# Design review of a nanobody against a Novosphingobium monooxygenase

The starting design was a nanobody (VHH) set against an antibiotic biosynthesis monooxygenase from Novosphingobium. All structures and binding outcomes described here were computed, not measured. Residues are numbered sequentially along each chain, not by an antibody scheme.

Target sequence: MPIAIVGQFRIPVENLAAARPLMIAVIQASRAEAGCIEYNYAEDLLDPGLIRVSEIWESREHLAAHFKSAHMQRWIAERADLGLSSRQVTGFAAERGEPL

Starting nanobody: QVQLQESGGGLVQAGGSLRLSCAASGSIFRIVSMDWDRQAPGKQRELVATINGKGKAFYADSVKGRFTISRDNAKNTVYLQMNSLKPEDTAVYYCNADVLTEDLENRNYWGQGTQVTVSS

This is the structural model for those sequences.
């Protein structure tokens, strides 16, 4: 059963420049994982420092492996040093999507 | 299973002080960071302060110099000392924890909130 992830977190605006290459690195590494269908972070156009999250994984087991990966553990430490806050991430069990 | 319990809210006159506490308990391997967010009626929830596991703190501009976040790692507890309170600080204050659980999943937990009311 695929799982879709929708969420957000904040990075202090003064730390965004330092955060961007670290976010790029975790995105690229996560997109290379088995079972990763989509993995995206996006800066909100109206709210500087708000980062929108969208992910799709082939299964909950693939998502569990993602949390244990070296690149994700590294990002967890890095984002804490950058002052990441207000993290809210929700997983939805979903069938595979259809083009609309 | 992780639970957050907030306390320390109440009614206070402008210029006064309050200290909020939030204790985390449950299947915690490590708390990555804890923050206080607040939401006033009719407004979006906003960050107040965050503190990481090394004790480094970050503040919203609206509270810098008046509020201090601190952490007791032995108790998995975060505090918010709120000084020089203003009526615009009136809100429900929520604790949020970014947690590595004992099975190494990364999850966020939110408390139920504590009301702070600042009268003029």

The nanobody lay across a target helix and the loop following it. On the helix, binder Val32 (CDR1) touched Ile76, while Asn52 and Lys54 (CDR2) met Ala80 and Asp81. In CDR3, Asp98 paired with target Arg79, Asn106 reached Phe67, Ile76, Arg79 and Arg87, and Asn108 held Arg87. Binder Phe58 covered Leu82 and Gly83, and Asp35, Asp37, Leu47, Thr50 and Trp110 lined the loop at Ser85 and Ser86.

Each step was compared with the parent sequence, meaning the best design up to that point.

## Step 1: V32I + D35G

In CDR1, Val32 rested on target Ile76, while Asp35 touched Ser85 and hydrogen-bonded to the Ser86 backbone. Predicted binding was improved, and both changes were carried forward.

Ile32 stayed on Ile76, and Gly35 made no lasting contact. Binder Asn108 moved its backbone hydrogen bond from target Arg87 to Val89 and picked up Gln88. A larger hydrophobe or the removal of a confined carboxylate may have helped, but the two changes were not separated.

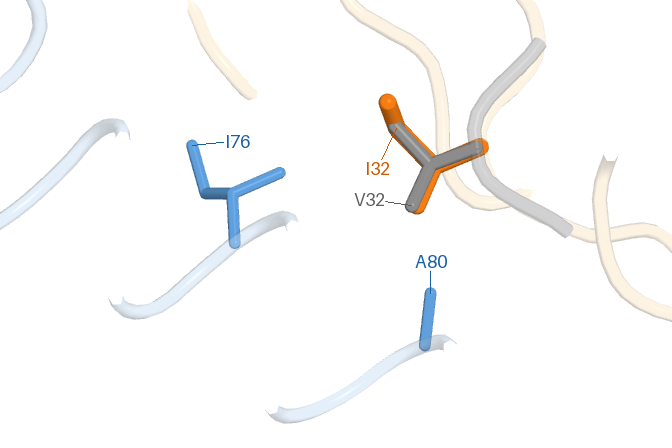
V32I beside target Ile76 and Ala80, with the old side chain gray, the new one orange and target residues blue. Each close-up shows one of several predicted models, with close polar atoms joined by dashes; the text goes by what most predictions agree on, which may be fewer bonds.

## Step 2: T50Q

Thr50 in CDR2 lay against target Ser85. With glutamine there, predicted binding was essentially unchanged, and the parent sequence stayed.

Gln50 kept that contact, and binder Asn108 regained its bond to the Arg87 backbone. The longer side chain apparently found no additional partner.

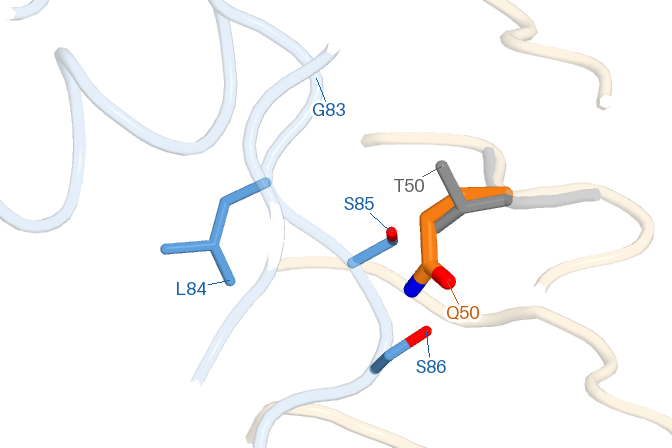
T50Q with the target loop from Gly83 to Ser86.

## Step 3: N108Y

Asn108 in CDR3 touched target Arg87 and Gln88 and bonded to the Val89 backbone. Tyrosine brought a large predicted loss and was discarded.

Tyr108 lay on Ser86 and Arg87, bonding to the Ser86 backbone instead. Target Arg87 lost its salt bridge to binder Asp98 and a hydrogen bond to Asn106, suggesting that the ring crowded the polar network around it.

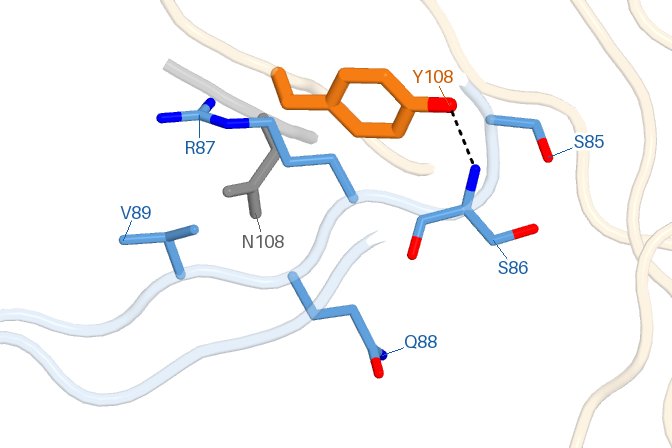
N108Y with target residues Ser85 to Val89.

## Step 4: F58K

Phe58 in CDR2 covered target Leu82 and Gly83. Lysine was predicted to be severely damaging and was not kept.

The complex could not be modelled reliably, so the new contacts were unknown. A flexible, charged side chain was probably a poor substitute for a flat ring over leucine and exposed glycine backbone.

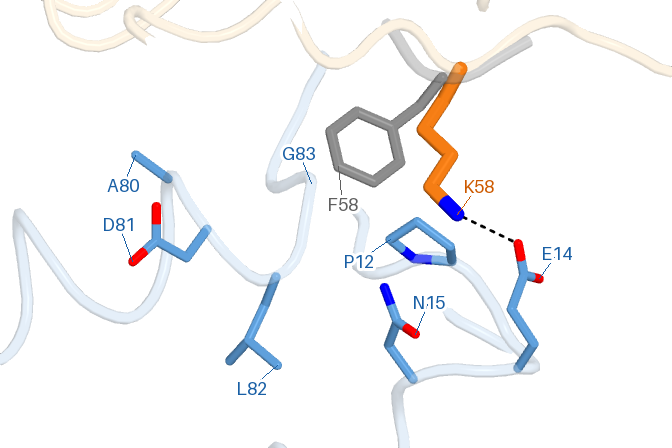
F58K near target Pro12, Asn15, Leu82 and Gly83.

## Step 5: D98Y

Asp98 in CDR3 formed salt bridges with target Arg79 and Arg87. Predicted affinity decreased sharply with tyrosine, leaving the parent sequence in place.

No dependable binding geometry emerged. The change removed the negative charge between the arginines and added bulk, and either could have been responsible.

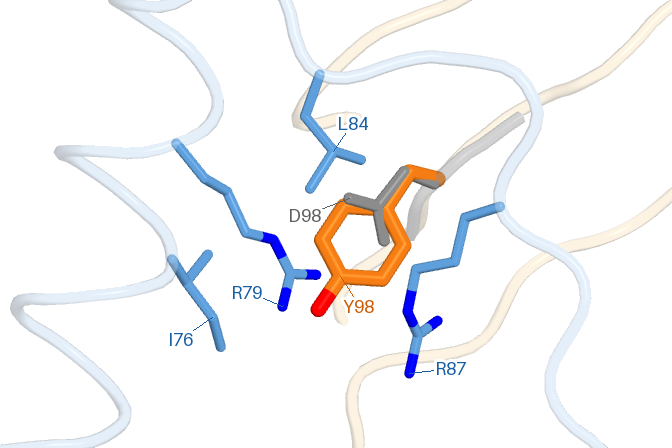
D98Y laid onto the earlier design's pose, near target Ile76, Arg79, Leu84 and Arg87.

## Step 6: N108S

Asn108, lying along target Arg87, Gln88 and Val89, was changed to serine. This gave a predicted gain, and the variant became the parent sequence.

Ser108 rested on Arg87 and hydrogen-bonded to its backbone. Taken with the tyrosine result, this suggested a tight space where a small polar group could reach the target's main chain without crowding.

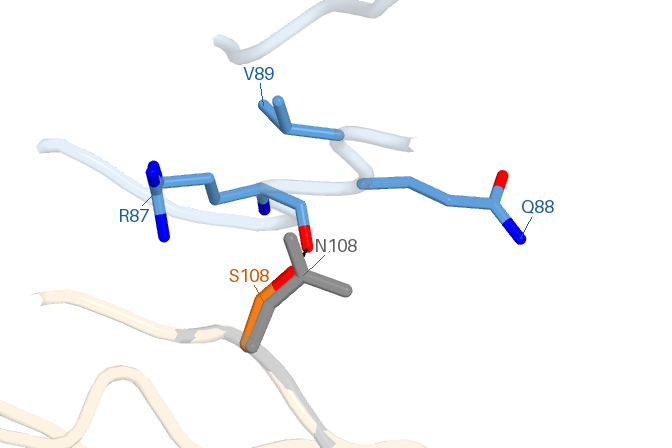
N108S with target Arg87, Gln88 and Val89.

## Step 7: N106D

Asn106 in CDR3 touched target Phe67 and Ile76 and hydrogen-bonded to Arg79 and Arg87. Aspartate was predicted to be tolerated, without benefit, and was not adopted.

Asp106 kept the packing and formed salt bridges with both arginines. Binder Asp98 already supplied a counter-charge, so the added attraction may only have offset the cost of stripping water from another carboxylate.

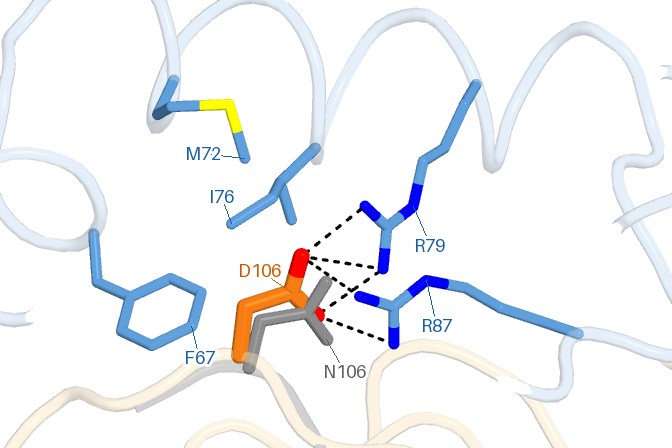
N106D among target Phe67, Met72, Ile76, Arg79 and Arg87.

## Step 8: E105W

Glu105 in CDR3 touched only target Phe67. Predicted affinity increased with tryptophan, which was carried forward.

Trp105 spread over Arg60, Leu63, Ala64 and Phe67. The indole probably buried a largely nonpolar helix face that glutamate had left mostly uncovered.

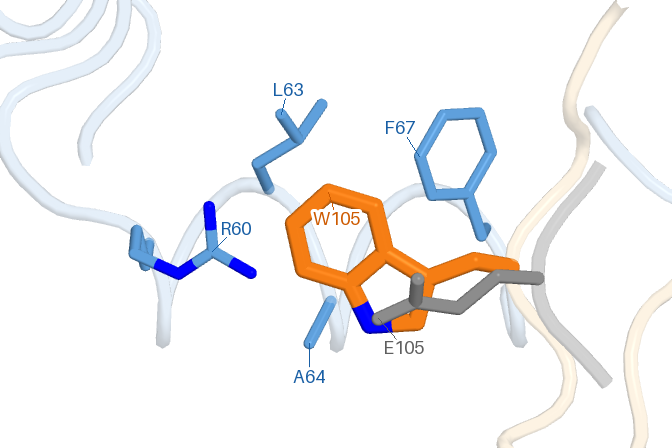
E105W against target Arg60, Leu63, Ala64 and Phe67.

## Step 9: T50D

Thr50, still against target Ser85, was changed to aspartate. Predicted binding was unchanged, so threonine remained.

Asp50 touched Ser85, although binder Leu47 no longer did. With threonine, glutamine and aspartate performing alike, the position appeared indifferent among these polar side chains.

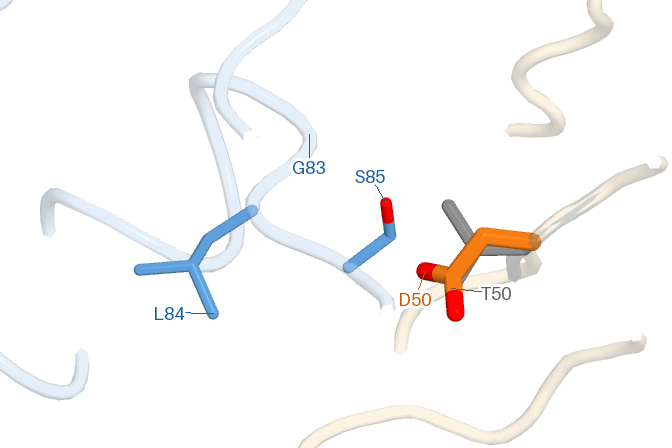
T50D beside target Gly83, Leu84 and Ser85.

## Step 10: F58L + D98W

Phe58 lay over target Leu82 and Gly83, and Asp98 bridged Arg79 and Arg87. Changing both greatly reduced predicted binding, and neither change was kept.

The nanobody's placement was too uncertain to assign contacts. Tryptophan at 98 resembled the earlier tyrosine in being bulky and uncharged, so it might have caused the loss alone. Whether leucine could serve at 58 remained open.

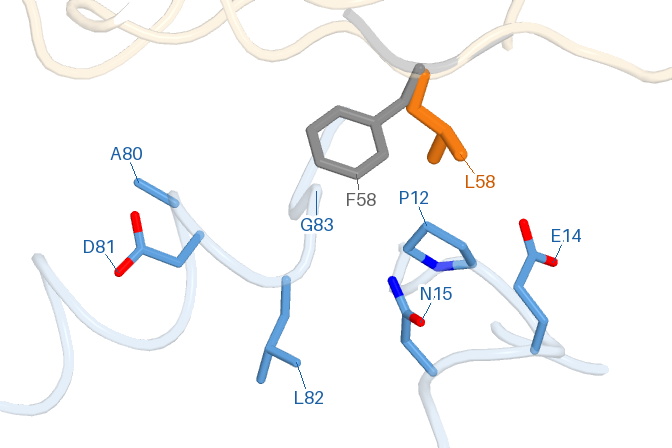
F58L laid onto the earlier design's pose, near target Pro12, Asn15, Leu82 and Gly83.

## Step 11: S33Y

Ser33 in CDR1 only grazed target Leu84. Tyrosine produced neither a predicted gain nor a loss, and serine stayed.

Tyr33 lay on Leu84 and Ser85 and bonded to the backbone of Ser86 and Arg87. The contacts did not explain why this fuller engagement brought no advantage.

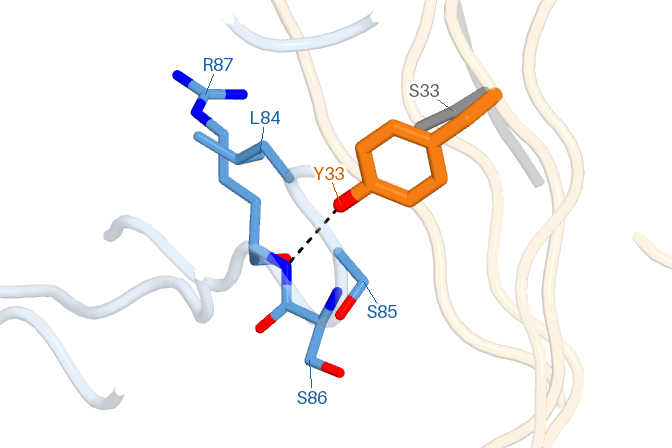
S33Y with the target loop from Leu84 to Arg87.

## Step 12: D98E

Asp98, the partner of target Arg79 and Arg87, was lengthened to glutamate. The change was predicted to be tolerated but did not displace the parent sequence.

Glu98 kept the Arg79 salt bridge and simply rested against Arg87, while binder Trp110 lost touch with Gln88. Set against the aromatic variants, this suggested that an acidic, modestly sized side chain mattered more than its exact length.

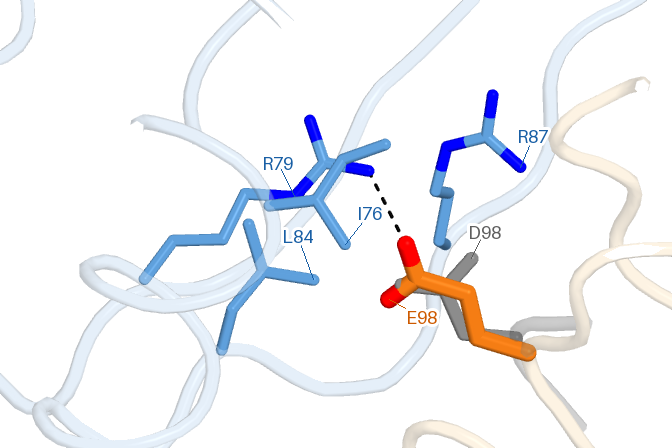
D98E near target Ile76, Arg79, Leu84 and Arg87.

## Step 13: N52F + L104G

Asn52 in CDR2 touched target Ala80 and bonded to its backbone, and Leu104 in CDR3 leaned on Lys68. Together the changes left predicted affinity about level, and neither was retained.

Phe52 gave up the hydrogen bond but covered Arg79, Ala80, Gly83 and Leu84, while Gly104 only brushed Phe67. Binder Lys56 replaced Lys54 as the partner of target Asp81. A gain at one site may have cancelled a loss at the other, or both changes may have been neutral.

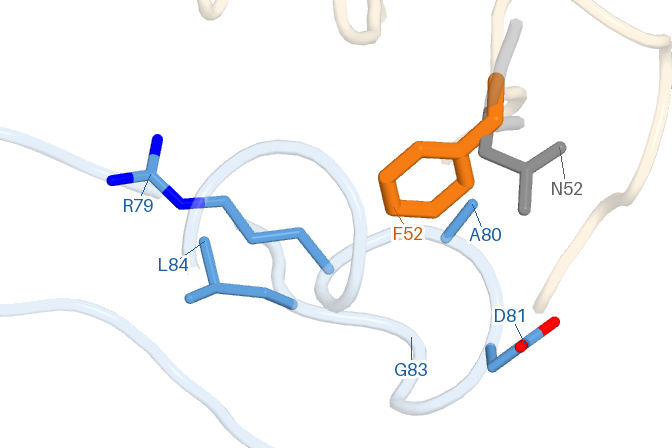
N52F near target Arg79, Ala80, Asp81, Gly83 and Leu84.

## Step 14: L104I

Leu104, resting on target Lys68, was exchanged for isoleucine. Predicted binding was unchanged, and leucine stayed.

Ile104 made the same contact, so side-chain branching seemed to matter little there.

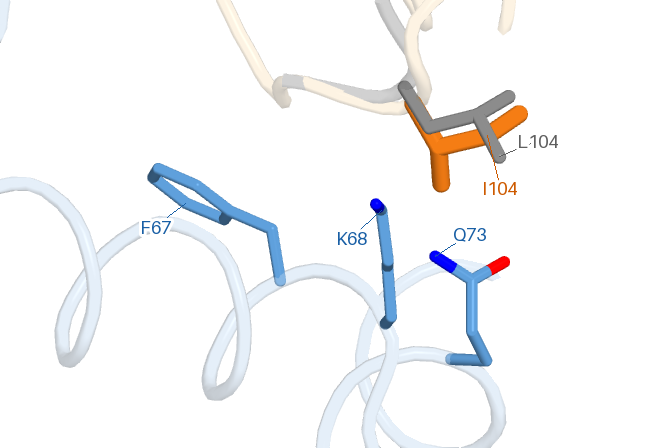
L104I near target Phe67, Lys68 and Gln73.

## Step 15: I32K

Ile32 sat against target Ile76. Lysine reduced predicted binding and was set aside.

Lys32 still reached Ile76, but binder Asn106 lost hydrogen bonds to Arg79 and Arg87. A positive charge was probably ill suited to a hydrophobic contact so near those arginines.

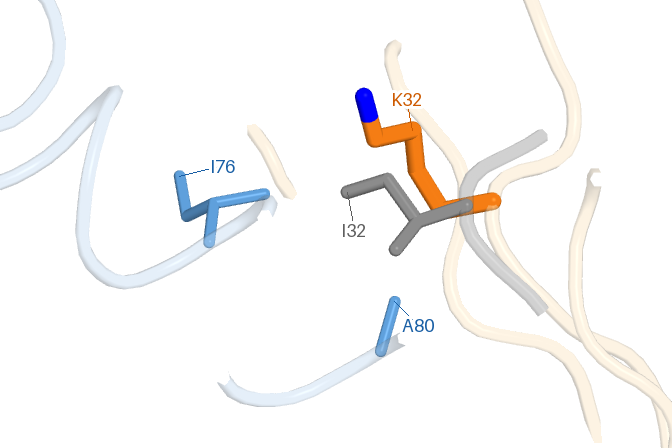
I32K beside target Ile76 and Ala80.

## Step 16: S108R

In the parent sequence, Ser108 touched target Arg87 and by then bonded to the Val89 backbone. Arginine was predicted to be strongly damaging and was not kept.

Arg108 lay on Ser86 and Arg87 without that bond. Binder Asp98 lost its salt bridge to Arg79, Asp37 its bond to Ser86, and Thr50 its contact with Ser85. New bonds from binder Asn52 and Lys56 to target Asp81 did not compensate. As with tyrosine, bulk was the likely cause, perhaps compounded by repulsion from Arg87.

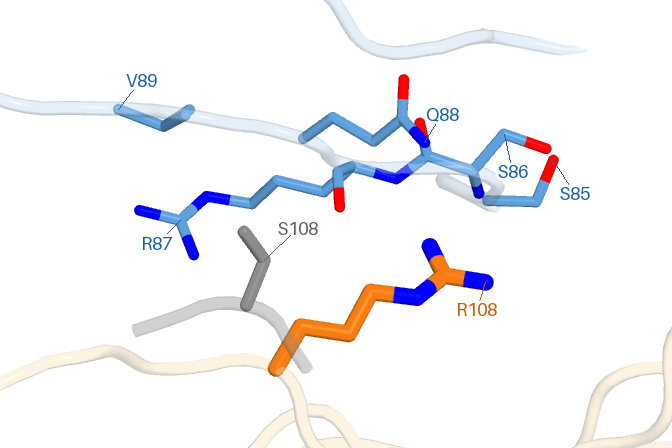
S108R with target residues Ser85 to Val89.

## The resulting design

The best design overall came from step 8 and carried V32I + D35G + E105W + N108S. Its predicted binding was greatly improved over the start, and its interface was modelled with confidence.

Final nanobody: QVQLQESGGGLVQAGGSLRLSCAASGSIFRIISMGWDRQAPGKQRELVATINGKGKAFYADSVKGRFTISRDNAKNTVYLQMNSLKPEDTAVYYCNADVLTEDLWNRSYWGQGTQVTVSS

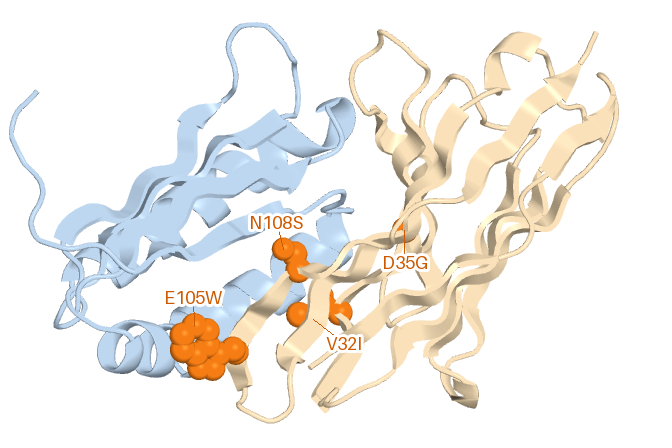
The whole final complex, with the target pale blue, the nanobody pale orange and side chains that differ from the start as orange spheres.

## What the predictions favored

Target Arg79 and Arg87 formed the polar core of the site. The predictions favored an acidic residue at binder position 98 to pair with them, asparagine or aspartate at 106, and a small polar residue at 108, with serine the best tried.

Around that core they favored nonpolar cover: tryptophan at 105 over the target's Leu63 to Phe67 helix face, phenylalanine at 58 over Leu82 and Gly83, and an aliphatic residue at 32 against Ile76. Glycine at 35 was favored only as tested, alongside Ile32. Positions 33, 50 and 104 accepted substitutions without predicted benefit.

The predictions argued against bulky residues at 108, aromatics at 98 and lysine at 32 or 58. Added contacts were not enough by themselves, and the safer changes were those that left the target's arginines paired.